# Tuning a minibinder against a diguanylate cyclase

Target, a diguanylate cyclase sequence from Methylobacteriaceae: MSQRTGRPPSLLVVDADHFKRYNDRQGHAVGDEVLNGLARCLSAGVHRPDDLVARVGGEGFAILLPDTDREGAMRIAGKVHETVATLAVPSAGVEAGAVTVSVGVAVEDGSEEMGDLYRRADAALYEAKDAGRNQTCVAISADLDTACSRVAA

Starting binder: MFTKEDLKNNVSQAIEQIEKSGNISEKILEYYEAVFAGFIAKHGIENYEEEFSELREAYEEVKKKQQ

Structure prediction before any mutation:
């Protein structure tokens, strides 16, 4: 395994698939329980003290992974999907496997600006949703091309 | 819609992480700031100087406690 010192960061942007369905069915209390469960799942999938999990809107999260290359970021995205698959909200009748997320990944890889990282990850997230949700897409370099990778079960 | 309140919440989360970690490097703080700048630019958030100042102040407080 290569040394991680000096590598640029990666960013994941994560969005709960079909989240308004939970609010519509059971009201905001159930939606809040699903979001809290997702926050725990995302935090459990990242273990390093420098990793940041942040809420970005009503049903979205961002995960900043310092010193993490593409392979590492994709491994973390895989763990996110696996952990979310275990999420259950018994009070709302939400069984494990019912909640899924879409993930967009951007790797800061010698690009011109750090500020573009979120924009690229967000674009990759939209591509994951357009491709059918419940998957990860990764932004490829600064030219804004994206590639989607389905998460293997 | 991502709003200024969402930015404030993100900054609060970052502050919590800095306080829990107790050992965030300045380079890592700069990465947090760059991500937030991306949110600001994408969503046209205005008057965000206070949020960045709060984040930096929290970092400096943690750094002081370790000295």
């Amino acid at each position: 395994m290569s040394q991680r010192t000096g590598r640029p960061p990666s960013l994941l942007v994560v969005d709960a698939d079909h989240f308004k369905r939970y609010n519509d069915r059971q009201g905001h209390a159930v939606g809040d329980e699903v979001l809290n469960g997702l926050a725990r799942c995302l935090s459990a999938g990242v273990h390093r003290p420098d990793d940041l999990v942040a809420r970005v809107g009503g049903e979205g999260f961002a995960i900043l992974l310092p010193d993490t290359d593409r392979e590492g970021a994709m491994r973390i995205a895989g763990k996110v999907h696996e952990t979310v698959a275990t999420l259950a909200v018994p009070s709302a009748g939400v069984e494990a496997g019912a909640v899924t997320v879409s993930v967009g990944v951007a790797v800061e890889d010698g690009s011109e600006e750090m500020g573009d990282l979120y924009r690229r990850a967000d674009a990759a997230l939209y591509e994951a949703k357009d491709a059918g949700r419940n998957q990860t897409c990764v932004a490829i370099s600064a030219d804004l091309d994206t590639a989607c990778s389905r998460v293997a079960a | 819609m991502f709003t200024k309140e969402d930015l404030k919440n993100n900054v609060s989360q970052a502050i919590e992480q800095i306080e829990k970690s107790g050992n965030i490097s300045e380079k890592i703080l700069e990465y947090y700031e760059a991500v937030f700048a991306g949110f600001i630019a994408k969503h046209g958030i205005e008057n965000y100087e206070e949020e960045f100042s709060e984040l930096r102040e929290a970092y400096e407080e943690v750094k002081k406690k370790q000295q």

The target site combines a strand (Leu52 to Arg55), nearby Leu64, loops carrying Pro9, Asp50 and Val56, and a helix bearing Met114 and Tyr118. The binder meets it mainly with its first two helices.

All structures and effects on binding here are computed, not measured. Each step modifies the reference, the best design so far.

## Step 1

Problem: What happens with binder substitutions Ile28 to Val, Tyr32 to Glu, Ala34 to Val and Lys42 to Ile?

Solution: The design ranks lower, and its placement is uncertain. Ile42 cannot form Lys42's salt bridge to target Asp122, and Glu32 puts charge against the target's hydrophobic Leu52 and Leu64. Either might contribute.

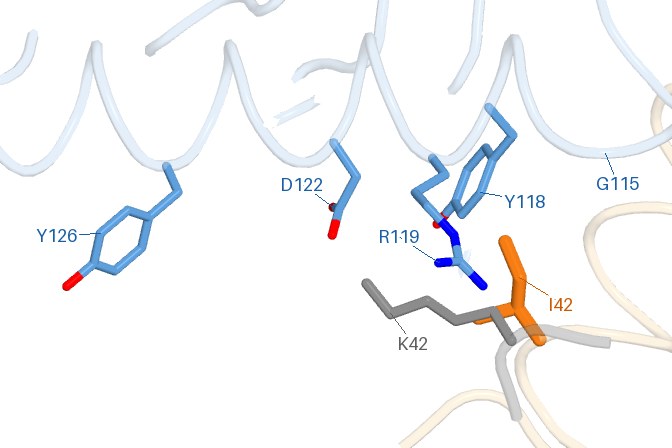
Binder Lys42 to Ile near target Tyr118 and Asp122, with old side chain gray, new orange and target blue. In every panel, a dashed line is a polar contact in that particular model; some don't hold up in repeat predictions, and the text doesn't count them.

## Step 2

Problem: How do Ile28 to Thr and Gly38 to Met fare?

Solution: The modelled interface improves greatly, making this the reference. Thr28 hydrogen-bonds to target Asp50. Where glycine only grazed target Tyr118, Met38 packs against Met114, Gly115 and Tyr118, plausibly filling empty space. Both may help, and the gain survives losing the Lys42 salt bridge.

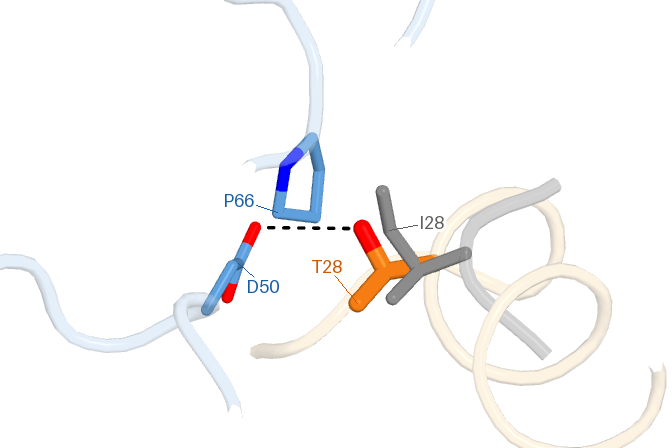
Ile28 to Thr beside target Asp50 and Pro66.

## Step 3

Problem: What follows from Ala34 to Asp and Phe39 to Leu?

Solution: The pair ranks far higher and becomes the reference. Asp34 still touches target Met114, while Leu39 keeps Val56 but gives up Tyr118. Binder His43 gains a hydrogen bond to the Val56 backbone, so the smaller leucine perhaps lets the helix settle better.

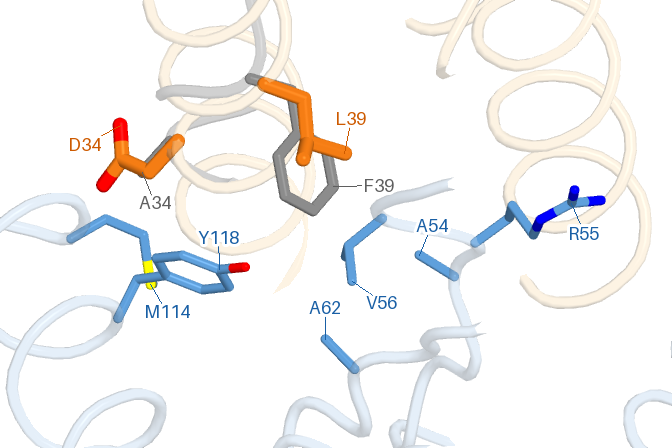
Phe39 to Leu and Ala34 to Asp near target Val56, Met114 and Tyr118.

## Step 4

Problem: What about Asn10 to Glu, Asp34 to Gln, Phe36 to Trp and Leu39 to Met?

Solution: The modelled interface deteriorates sharply, with no dependable pose. Asn10 hydrogen-bonds to the backbone of target Arg55, and the longer, charged glutamate may not fit there. The other substitutions could equally be responsible.

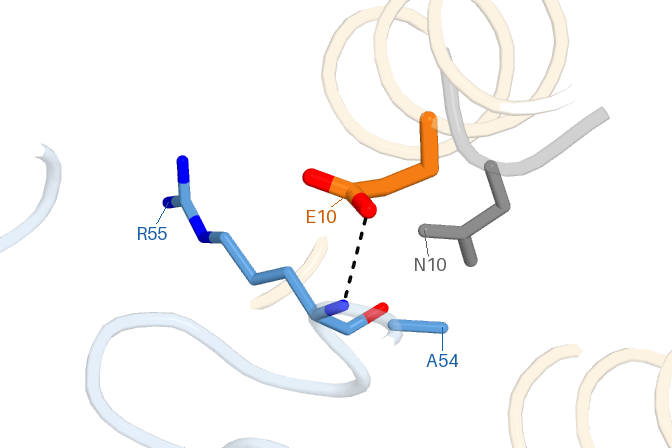
Asn10 to Glu beside target Ala54 and Arg55.

## Step 5

Problem: How does the binder respond to Tyr32 to Ile and Val35 to Leu?

Solution: It ranks lower. Both positions lose target Leu64, and isoleucine cannot make tyrosine's hydrogen bond to the Asp50 backbone. Hydrophobicity alone is apparently insufficient here.

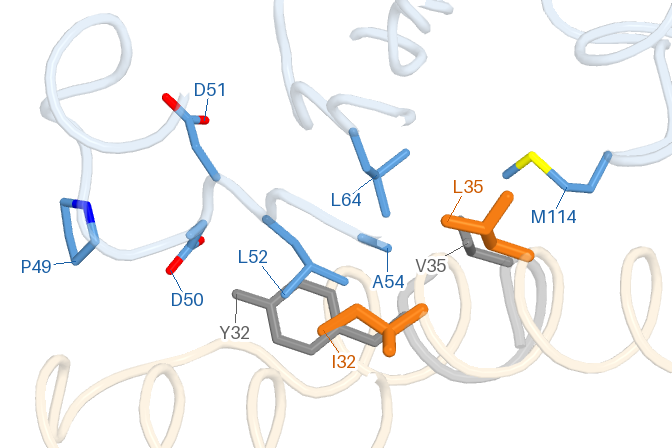
Tyr32 to Ile and Val35 to Leu near target Asp50, Leu52 and Leu64.

## Step 6

Problem: What comes of Asp6 to Pro, Tyr31 to Phe, Phe36 to Gln and His43 to Phe?

Solution: The ranking falls much lower, and the model cannot place the binder reliably. Proline may disturb the first helix, while Phe43 lacks histidine's means of hydrogen-bonding to target Val56.

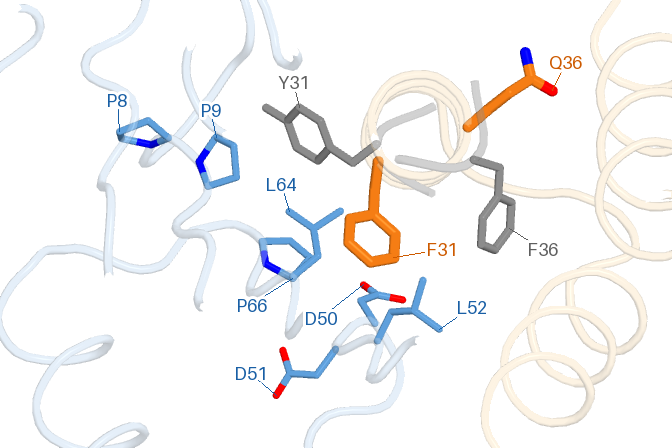
Tyr31 to Phe and Phe36 to Gln near target Pro9, Leu52 and Leu64.

## Step 7

Problem: What do Gln17 to Lys and Phe36 to Leu do?

Solution: The modelled interface holds about level, so the reference stays. Lys17 trades a hydrogen bond to the backbone of target Pro49 for bonds to those of Arg48 and Asp51. Leu36 loses target Leu52, which binder Ala14 picks up. Gains and losses may cancel.

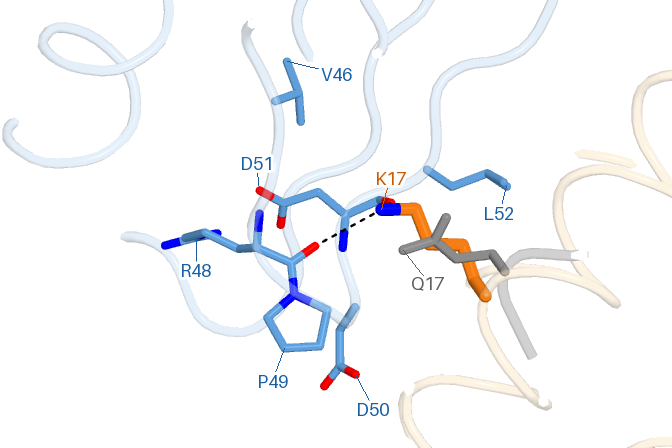
Gln17 to Lys near target Arg48, Pro49 and Asp51.

## Step 8

Problem: Where do Thr28 to Ser and His43 to Leu leave the design?

Solution: It ranks far lower. Ser28 keeps contact with target Asp50 and hydrogen-bonds to it, but Leu43 loses the bond to the Val56 backbone. That makes position 43 the likelier cause.

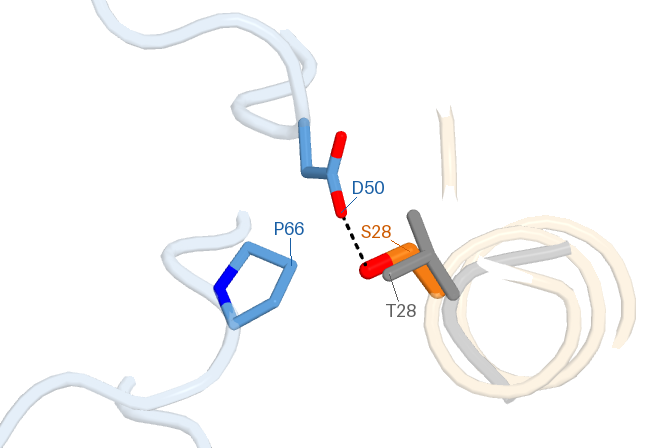
Thr28 to Ser beside target Asp50 and Pro66.

## Step 9

Problem: What results from Asn10 to Glu, Ile24 to Phe, Tyr31 to His and Leu39 to Tyr?

Solution: The modelled interface deteriorates severely, leaving no trustworthy arrangement. Asn10 is replaced again, and a ring returns beside target Val56, where leucine may fit better. Neither effect is isolated.

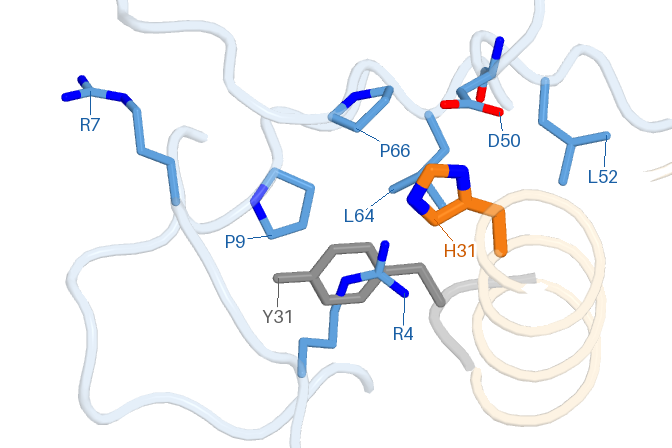
Tyr31 to His near target Pro9, Leu64 and Pro66.

## Step 10

Problem: How do Asp6 to Thr, Gln17 to Lys, Tyr31 to Glu and Ala37 to Arg fare together?

Solution: The modelled interface improves, and all four enter the reference. Thr6 packs against target Arg55, which aspartate only brushed. Lys17 hydrogen-bonds to the Asp51 backbone, Glu31 keeps Pro9 but loses Leu64, and Arg37 makes no lasting contact. Binder Lys27 also gains a bond to the target's Arg7 backbone. The new contacts may outweigh the lost packing.

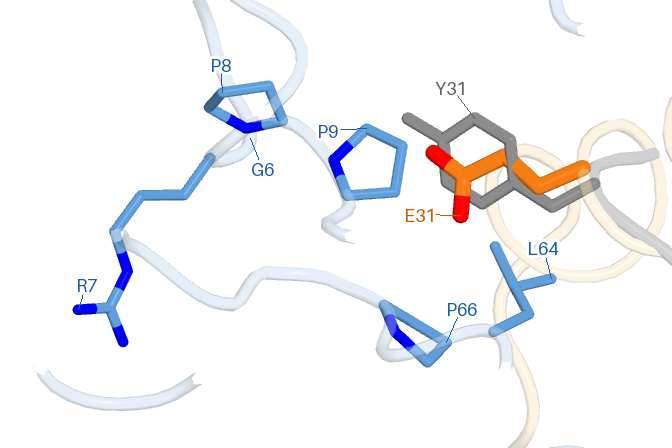
Tyr31 to Glu near target Arg7, Pro9 and Leu64.

## Step 11

Problem: What do Tyr32 to Ile and Val35 to Leu do on this reference?

Solution: They rank far lower, now without a reliable pose. With binder position 31 no longer touching target Leu64, the packing from Tyr32 and Val35 may matter even more.

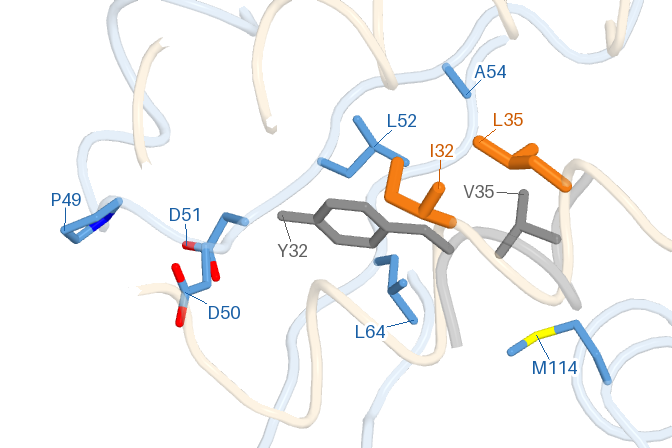
Tyr32 to Ile and Val35 to Leu, overlaid on the earlier pose near target Leu52 and Leu64.

## Step 12

Problem: What about Asn10 to Ser, Ile24 to Ala, Lys27 to Tyr and Leu39 to Trp?

Solution: The modelled interface deteriorates heavily, and its geometry is unresolved. The substitutions put hydrogen bonds to the backbones of target Arg55 and Arg7 at risk, and tryptophan may crowd Val56.

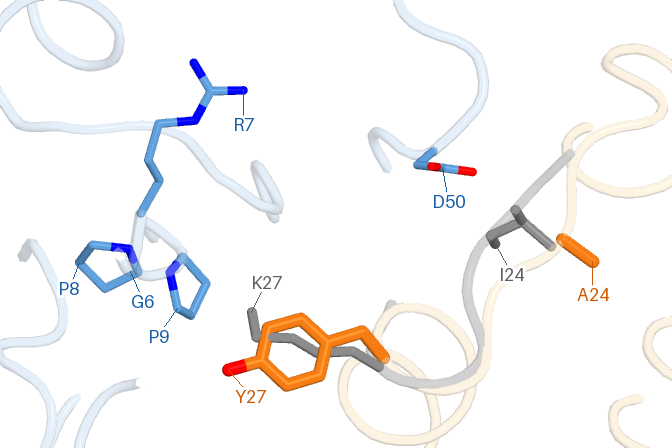
Lys27 to Tyr and Ile24 to Ala near target Gly6, Arg7 and Asp50.

## Step 13

Problem: What is the effect of Ala14 to Leu and Glu30 to His?

Solution: This variant ranks lower. Leu14 touches target Leu52 as alanine did, and position 30 stays off the interface. Some packing appears elsewhere, but binder Ser21 loses its hydrogen bond to target Asp50 and binder Phe2 loses Gly57. The added bulk perhaps shifts the first helix.

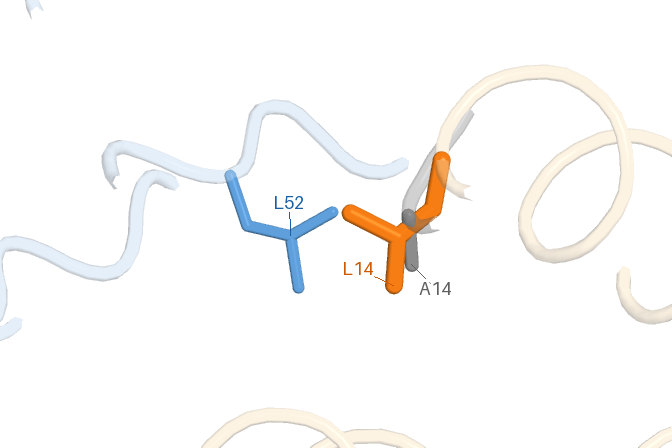
Ala14 to Leu beside target Leu52.

## Step 14

Problem: What happens with binder Gln13 to Val and Ser53 to Lys?

Solution: The ranking is essentially unchanged, and neither is kept. Position 13 only skims target Leu52 and Val53 either way, while binder position 53, in the third helix, has no steady target contact.

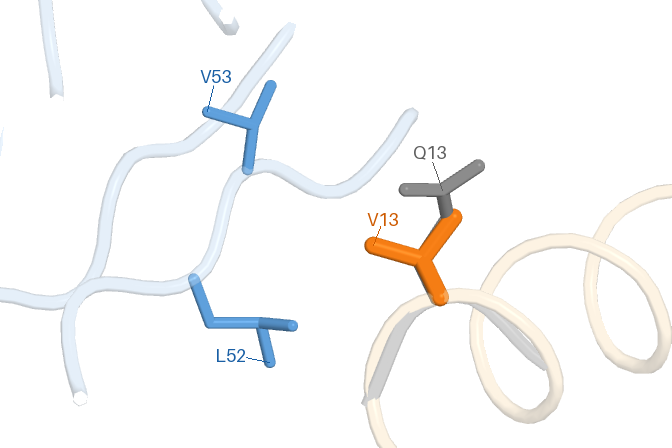
Gln13 to Val near target Leu52 and Val53.

## Step 15

Problem: What follows from Thr28 to Lys, Tyr32 to Thr, Asp34 to Glu and Val35 to Ile?

Solution: The design ranks much lower, with no convincing docked position. Threonine is probably too short to span target Asp50, Leu52 and Leu64 as Tyr32 does, though three other contact positions change too.

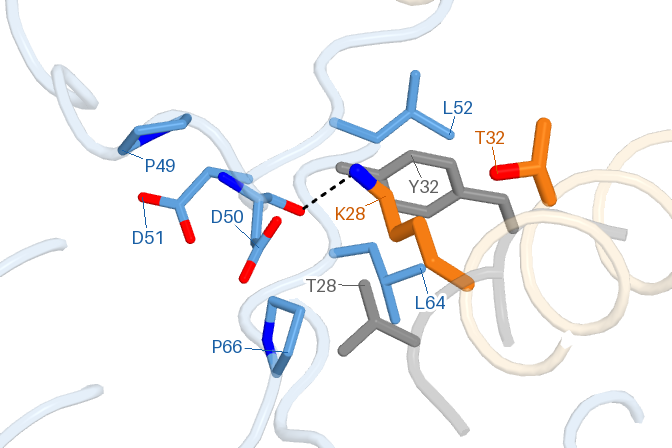
Thr28 to Lys and Tyr32 to Thr near target Asp50, Leu52 and Pro66.

## Step 16

Problem: How do Phe36 to Tyr and Leu39 to Gln compare with the reference?

Solution: The modelled interface deteriorates greatly. Gln39 keeps target Val56 and adds a hydrogen bond to the Arg55 backbone, but Tyr36 scarcely reaches Leu52 and binder Ala14 loses it. Polar groups may be costly on this hydrophobic patch, even with a new bond.

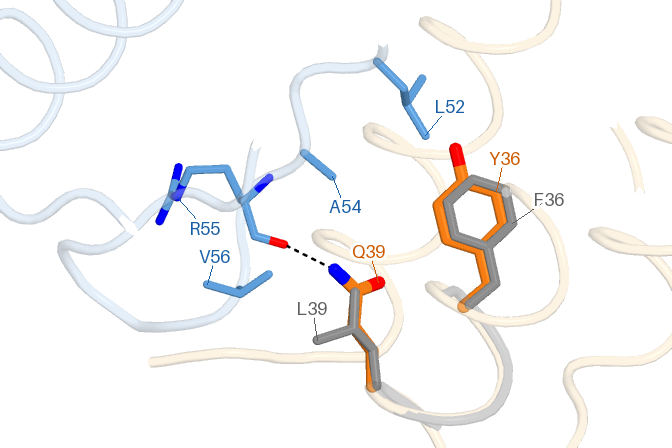
Leu39 to Gln and Phe36 to Tyr near target Leu52, Arg55 and Val56.

## Step 17

Problem: What comes of Ser21 to Ala and Ile24 to Met?

Solution: The design ranks about the same, so the reference stands. Ala21 exchanges serine's hydrogen bond to target Asp50 for packing against Pro49, while Met24 rests on Asp50. The packing seems to offset the lost bond.

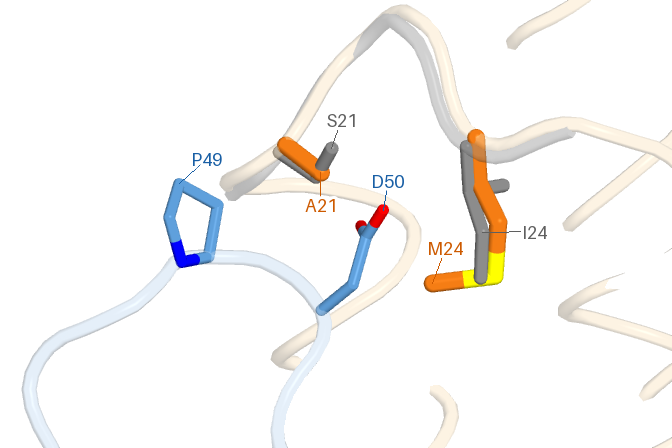
Ser21 to Ala and Ile24 to Met beside target Pro49 and Asp50.

## What the target wants

The best design combines steps 2, 3 and 10. It ranks far higher than the start, with a confidently predicted interface.

Final binder: MFTKETLKNNVSQAIEKIEKSGNISEKTLEEYEDVFRMLIAKHGIENYEEEFSELREAYEEVKKKQQ

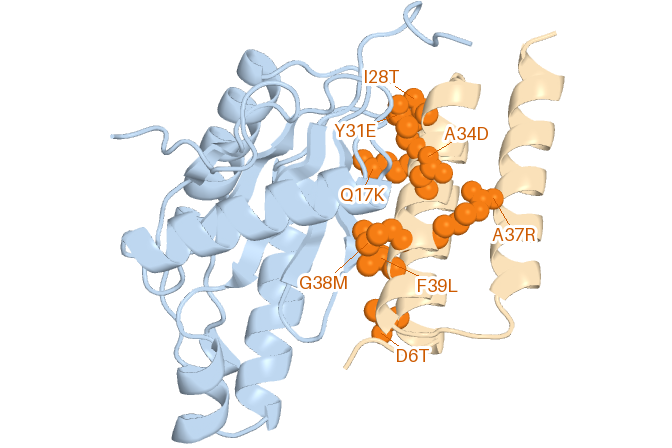
The final complex, with target pale blue, binder pale orange and substituted side chains as orange spheres.

The predictions favor a hydrophobic core on the binder's second helix: Tyr32 over target Leu52 and Leu64, Val35 against Leu64 and Met114, Met38 against Tyr118, and Leu39 against Val56. Around it, they favor polar groups that reach the target backbone: Asn10 to Arg55, Lys17 to Asp51, Lys27 to Arg7, Tyr32 to Asp50 and His43 to Val56. Binder positions 31 and 34 accept acidic residues, and 13, 21 and 24 appear tolerant.

They disfavor replacing binder Asn10, Tyr32, Val35 or His43, enlarging Ala14, adding polarity at 36, and putting aromatic or polar side chains at 39. Because substitutions always come in groups, these preferences for individual positions remain inferences.